# Fitting a nanobody to a YCII-related protein

The target is a YCII-related domain-containing protein from Alphaproteobacteria. Its site spans strands, helices and loops, mixing hydrophobic surface with charged side chains.

Target sequence: MALTAKYLFIVSMDVEPEYEDLFNDVYDREHVPNICKVPGVITAYRLKLEEAELSVGSRAANKSAETPQKYMAIYELERADIPGSDAWAAQAEIGLWSTKVRPHTLNRRHELRKIL

Starting nanobody: QVQLQESGGGLVQPGGSLRLSCAASGFTLFFYTMGWFRQAPGKEREFVAASSEMGGKTNYADSVKGRFTISTDNAKNTVYLQMNSLNSGDTAVYYCAAAEFGVGLTTDPAKYEYWGQGTQVTVSS

Predicted complex (target, then binder):
Amino acid sequence: MALTAKYLFIVSMDVEPEYEDLFNDVYDREHVPNICKVPGVITAYRLKLEEAELSVGSRAANKSAETPQKYMAIYELERADIPGSDAWAAQAEIGLWSTKVRPHTLNRRHELRKIL
Amino acid sequence: QVQLQESGGGLVQPGGSLRLSCAASGFTLFFYTMGWFRQAPGKEREFVAASSEMGGKTNYADSVKGRFTISTDNAKNTVYLQMNSLNSGDTAVYYCAAAEFGVGLTTDPAKYEYWGQGTQVTVSS
């Protein structure tokens, strides 16, 4: 029986260009696997902005002044409070993310959505 | 632009009460650990209380447990500190602070990214 997600927690950000390789390496090899050990975290996806012109909505020139962040992580959760938990904090502190990567991230945004 | 603006400080007699407010702008309070710290003259900044709305929990320094209550109003993007049974040891500048989710209810001021200017609380003797 696989766990069934009830919430999506979405974190979006940019990264300083000189730290981009380190950011992707640490995020994929260390941070996501550690967060996935937190009870109630079902799985995670790391995403990179794919810029494509759609026939509807016209070109990127119609975008607002705020450009979407280049990177996103989506966490499937059983409960909404998990990212604020001590268990999450303990895993997030392990390794290089908090000290070597997170300080070089920019434009961080957060969303929490319930799956209907 | 992130801003934290404290208010509600002042002069109070021993045993009295005050309610501090901290209005936040530039971020959604729900995704942050909000903390109160205080600093008396010649001392290091010390932890008072923290709240995580997303985590659904609070933490208090032992010296204020039972006397102080941290609370939030998400609609006003504001955090409060209700201070009861004040004594001279509570005299300090009180600072509001914010840390992005993922630090739990940390008492470490180095984990807090944003800080207010502070509001003075003076308990007369």

None of these binders has been made or assayed; all structures and outcomes are computed. Numbering runs sequentially along each chain, without an antibody scheme. Every mutation is in the binder, and each variant is built from the best design so far, the incumbent.

## 1. Ser52→Gln, Gly55→Asn, Gly102→Trp

In CDR2, Ser52 and Gly55 graze target Gly84, while Gly102 in CDR3 brushes target Trp88 and Ala92. Does this variant bind better or worse than the starting design?

Prediction: Far worse, with no reliable binding pose. Tryptophan may be too bulky for the glycine's place, but the mutations' effects cannot be separated.

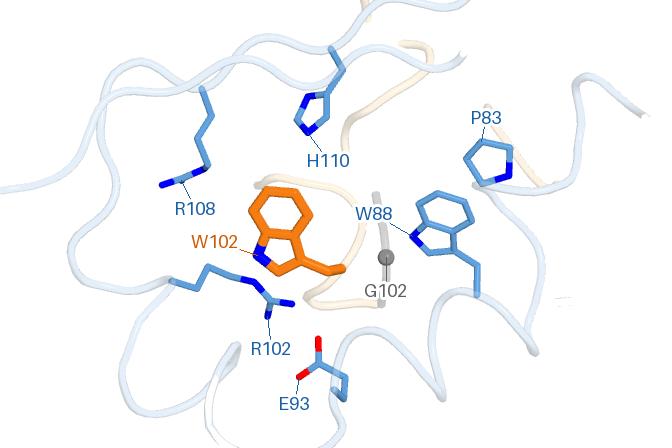
Gly102→Trp is shown with the old residue gray, the new orange, and target residues including Trp88 and Arg102 blue. Each close-up shows one of several predicted models, with close polar atoms joined by dashes; only those that persist from model to model count as bonds in the text.

## 2. Tyr32→Trp, Met54→Leu, Gly102→Val, Glu113→Lys

Tyr32 in CDR1 rests on target His110, and Met54 in CDR2 on target Phe9 and Pro83. Gly102 and Glu113 in CDR3 make only glancing contact. Does the variant gain or lose affinity?

Prediction: It loses much of its modelled affinity and finds no convincing pose. Lysine near target Arg102 could be repelled, one of several possible causes.

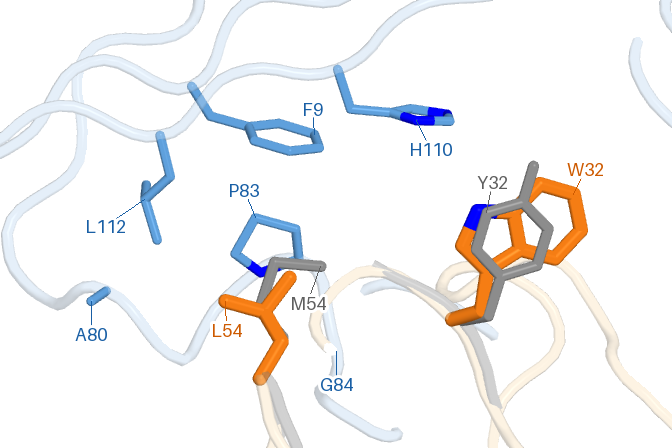
Met54→Leu and Tyr32→Trp are overlaid on the earlier pose beside target Phe9, Pro83 and His110.

## 3. Tyr32→Trp, Glu100→Asp, Gly102→Asp

Glu100 in CDR3 forms salt bridges with target Arg102 and Arg108 and hydrogen-bonds to target His110, which binder Tyr32 also meets. Gly102 makes little contact. Would these mutations compromise the binder's hold?

Prediction: Unlikely; the hold is expected to tighten, and this becomes the incumbent. Trp32 still lies against target His110. The shorter Asp100 keeps target Arg108 and His110, while Asp102 takes over the bridge to target Arg102 and meets target Ala92. Giving each arginine its own carboxylate may help, though no mutation is isolated.

Elsewhere, binder Lys57 and Glu113 gain bridges to target Asp86 and Arg108, respectively, while binder Phe30 and Phe101 release target Leu112 and Val11.

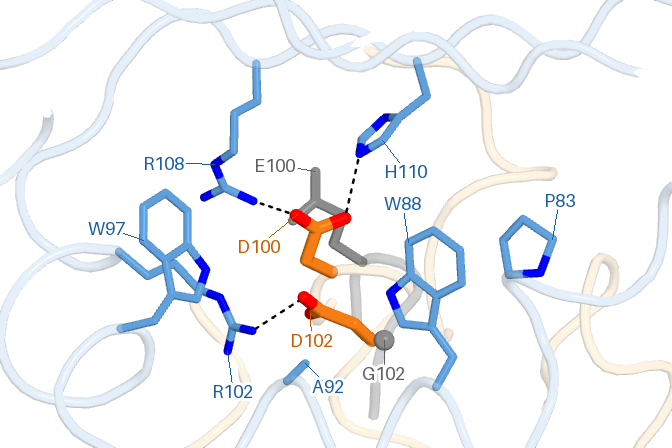
Glu100→Asp and Gly102→Asp appear with target Arg102, Arg108 and His110.

## 4. Gly55→Ala, Asp102→Asn, Val103→Asn

Binder Asp102 pairs with target Arg102, which binder Val103 only brushes. Gly55 skims target Gly84. Is binding better or worse than the incumbent's?

Prediction: Far worse; computed binding drops and the pose is uncertain. Asparagine keeps aspartate's shape without its charge, so a lost salt bridge is plausible, though the other mutations may contribute.

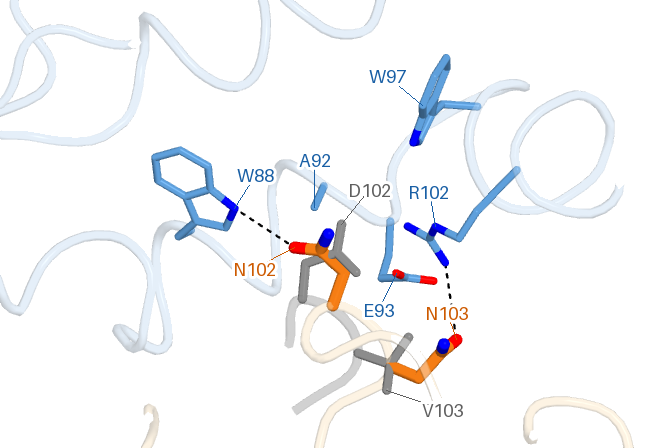
Asp102→Asn and Val103→Asn appear with target Ala92, Glu93 and Arg102.

## 5. Met54→Phe, Phe101→Ile, Asp102→Phe, Lys111→Ser

Met54 and Phe101 share target Phe9 and Pro83, and Phe101 also reaches target Trp88 and His110. Asp102 and Lys111 pair with target Arg102 and Glu93, respectively. Is affinity gained or lost?

Prediction: Expected affinity falls steeply, and no dependable pose emerges. Reshaping the hydrophobic centre while removing charged partners probably disturbs both fit and attraction.

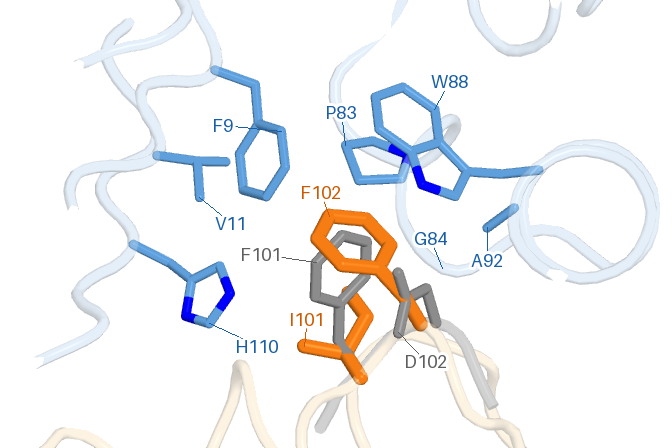
Asp102→Phe and Phe101→Ile appear with target Phe9, Pro83 and Trp88.

## 6. Asp102→Glu

Binder Asp102 touches target Ala92 and bridges to target Arg102. Would a longer acid weaken the hold?

Prediction: Unlikely; the modelled hold tightens, giving a new incumbent. Glu102 retains those contacts, lies against the arginine and adds a hydrogen bond to target Trp97. The extra methylene probably supplies reach while preserving charge. The gain comes despite binder Lys111 now sitting near the like-charged target Arg102.

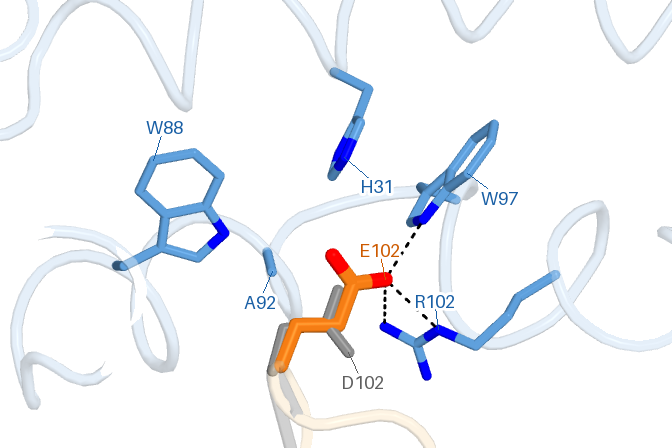
Asp102→Glu appears with target Ala92, Trp97 and Arg102.

## 7. Trp32→Leu, Phe101→Thr, Glu102→Ala, Glu113→Gly

Trp32 and Phe101 both contact target His110, while Glu102 and Glu113 pair with target Arg102 and Arg108. Does this variant bind better or worse?

Prediction: Far worse, with no credible placement on the target. Aromatic surface and negative charge disappear together, and either loss could matter at a site rich in rings and arginines.

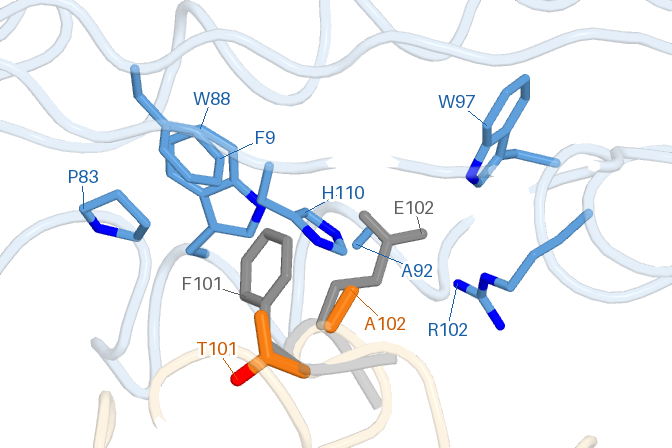
Glu102→Ala and Phe101→Thr are overlaid on the earlier pose beside target Trp88, Arg102 and His110.

## 8. Phe31→Leu, Trp32→Leu, Val103→Gly

Phe31 in CDR1 covers target strand residues Phe9, His110, Glu111 and Leu112. Trp32 meets target His110, and Val103 grazes target Glu93 and Arg102. Does affinity rise or fall?

Prediction: Computed affinity falls sharply, leaving the pose unresolved. Leucine is hydrophobic but may cover the strands less well than a flat ring; glycine could also loosen CDR3.

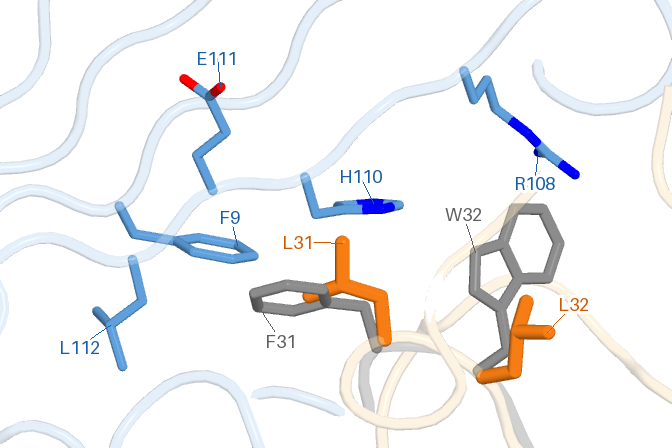
Phe31→Leu and Trp32→Leu appear with target Phe9, His110 and Leu112.

## 9. Phe30→Tyr, Gly55→Asn, Glu102→Asp, Gly104→Arg

Phe30 in CDR1 and Gly104 in CDR3 have no stable contacts, and Gly55 skims target Gly84. Glu102 engages target Ala92, Trp97 and Arg102. Would these mutations compromise the hold?

Prediction: Unlikely; a tighter hold is expected, and the variant becomes the incumbent. Arg104 lies along target helix residues Ala89 and Ala90 and replaces binder Lys111 as the partner of target Glu93. Asn55 settles against target Gly84, and binder Gly26 gains a backbone hydrogen bond to target Arg109. Asp102 keeps its salt bridge but loses target Trp97, while Tyr30 remains unengaged.

Arginine's long, charged side chain plausibly suits this helix, although the gain belongs to the combination.

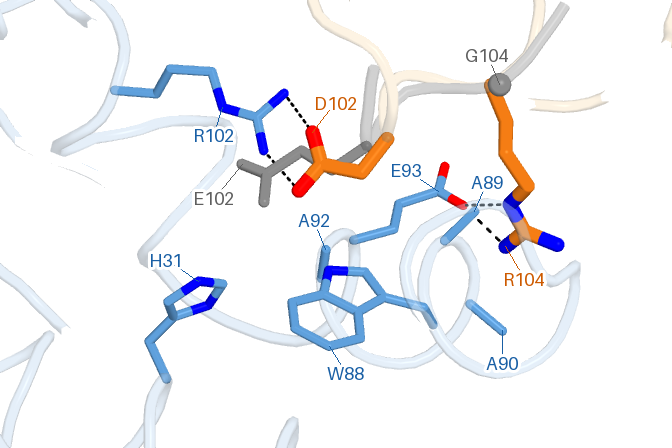
Glu102→Asp and Gly104→Arg appear with target Ala89, Ala90, Glu93 and Arg102.

## 10. Trp32→His

Trp32 rests against target His110. Does the histidine variant bind the target better or worse than the incumbent?

Prediction: Far worse; modelled binding drops. His32 scarcely reaches target His110, binder Gly26 loses its hydrogen bond, and Arg104 leaves target Ala89. Since tyrosine and tryptophan both pack here, the smaller, more polar ring probably offers too little surface.

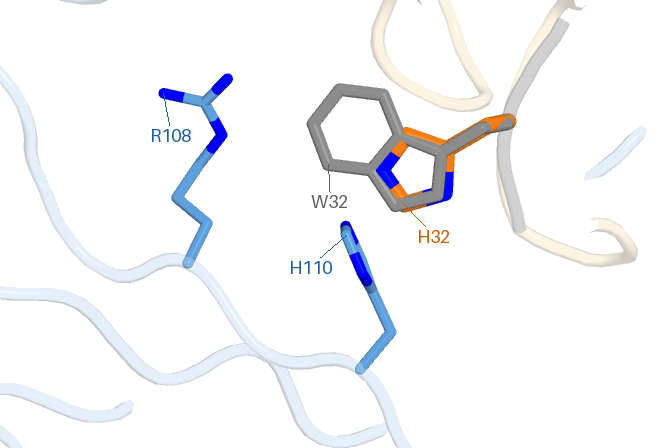
Trp32→His appears with target Arg108 and His110.

## 11. Gly26→Arg, Phe31→Tyr, Asn55→Ser, Asp100→Tyr

Gly26 in CDR1 bonds to target Arg109, Phe31 covers the strands, Asn55 meets target Gly84, and Asp100 holds target Arg108 and His110. Does the variant gain or lose affinity?

Prediction: A large loss is expected, with no trustworthy pose. Tyrosine cannot replace Asp100's salt bridge, which may explain part of the decline.

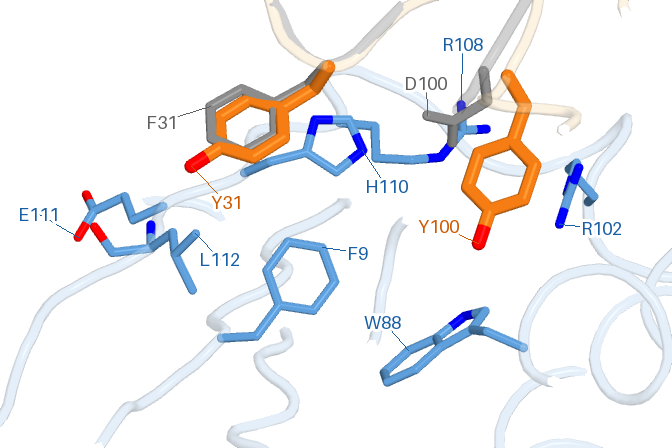
Phe31→Tyr and Asp100→Tyr are overlaid on the earlier pose beside target Phe9, Arg108 and His110.

## 12. Phe31→Tyr, Asp100→Glu, Arg104→Gly

Phe31 contacts target Phe9 and Leu112, among others, while Asp100 and Arg104 bridge to target Arg108 and Glu93. Is the hold likely to suffer?

Prediction: Yes, severely, and no clear pose is found. Glu100 and Gly104 both occur in the starting design, so suspicion falls on Tyr31's hydroxyl near hydrophobic surface. That mutation is not isolated, however, and the arginine's contacts go too.

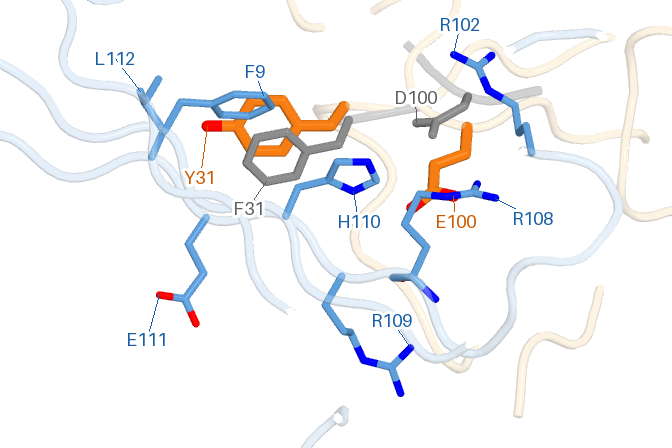
Phe31→Tyr and Asp100→Glu are overlaid on the earlier pose beside target Phe9, Arg108 and Leu112.

## 13. Asn55→Pro

Asn55 sits against target Gly84. Does the proline variant bind better or worse?

Prediction: Worse; computed binding drops. Pro55 keeps the local contact, but binder Gly26 loses target Arg109, and Arg104 loses target Ala90 and Glu93. Proline's constrained backbone may reshape CDR2 and shift how the nanobody sits.

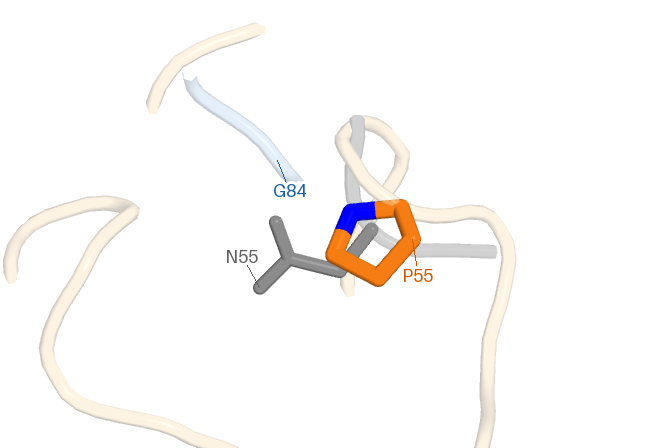
Asn55→Pro appears with target Gly84.

## 14. Arg104→Phe

Arg104 lies on target Ala89 and Ala90 and pairs with target Glu93. Does an aromatic replacement gain or lose affinity?

Prediction: It loses modelled affinity. Phe104 contacts target Asp86 and Ala89 but cannot form a salt bridge. Nonpolar contact seems a poor substitute for positive charge on this acidic helix.

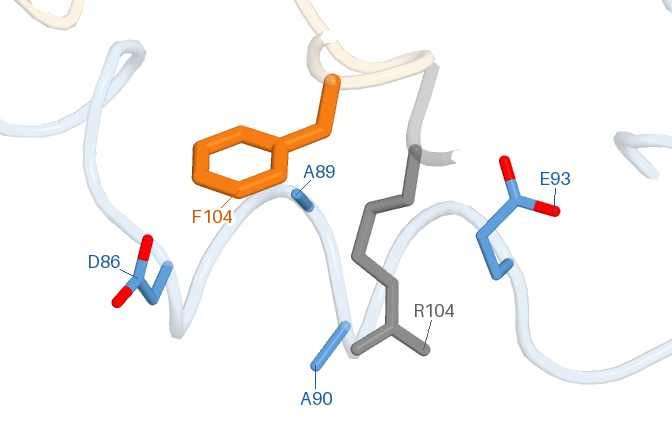
Arg104→Phe appears with target Asp86, Ala89, Ala90 and Glu93.

## 15. Phe31→Ser, Trp32→Arg, Arg104→Ile, Glu113→Lys

Phe31 and Trp32 meet target His110, while Arg104 and Glu113 pair with target Glu93 and Arg108. Would these mutations compromise the hold?

Prediction: Yes; a far weaker hold is expected, without a settled pose. Lost aromatic packing, lost salt bridges and positive charge near target Arg108 could all contribute.

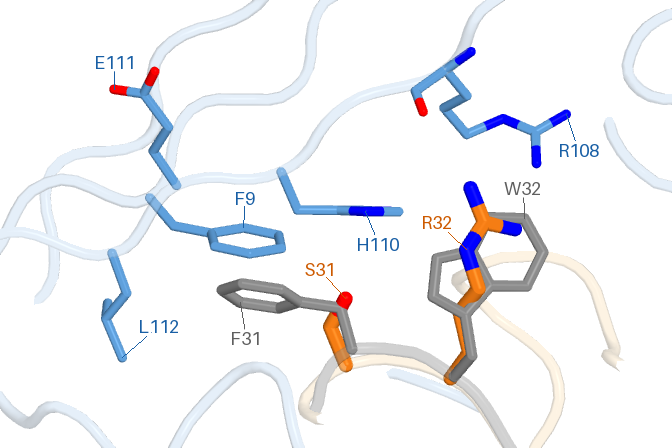
Phe31→Ser and Trp32→Arg are overlaid on the earlier pose beside target Phe9, Arg108 and His110.

## What this target wants

Variant 9 is the best overall and is predicted to bind far better than the start. It carries Phe30→Tyr, Tyr32→Trp, Gly55→Asn, Glu100→Asp, Gly102→Asp and Gly104→Arg.

Final sequence: QVQLQESGGGLVQPGGSLRLSCAASGFTLYFWTMGWFRQAPGKEREFVAASSEMNGKTNYADSVKGRFTISTDNAKNTVYLQMNSLNSGDTAVYYCAAADFDVRLTTDPAKYEYWGQGTQVTVSS

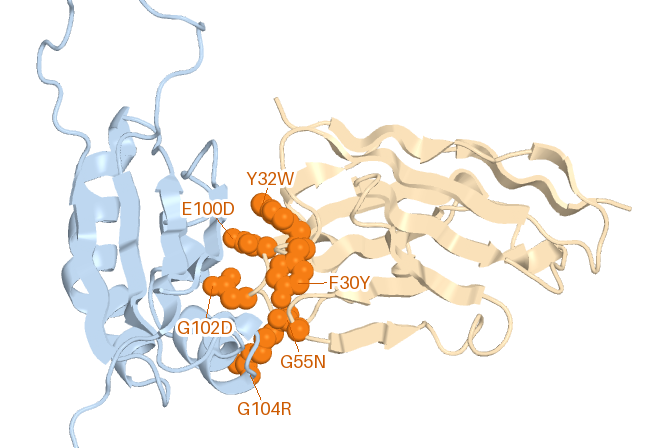
The final complex shows the target in pale blue and the binder in pale orange, with side chains that differ from the start as orange spheres.

The predictions favor a hydrophobic centre of binder Phe31, Trp32, Met54 and Phe101 over target Phe9, Pro83, Trp88 and His110. Around it they favor complementary charges: binder Asp100 and Glu113 facing target Arg108, an acid at binder position 102 facing target Arg102, and binder Lys57 and Arg104 facing target Asp86 and Glu93. Glutamate beats aspartate at 102 in the only direct comparison, but is untried alongside Arg104.

Single mutations argue against histidine at binder position 32, proline at 55 and phenylalanine at 104. Combined mutations suggest, less certainly, that replacing Phe31 or Phe101 or removing the CDR3 acids is also best avoided.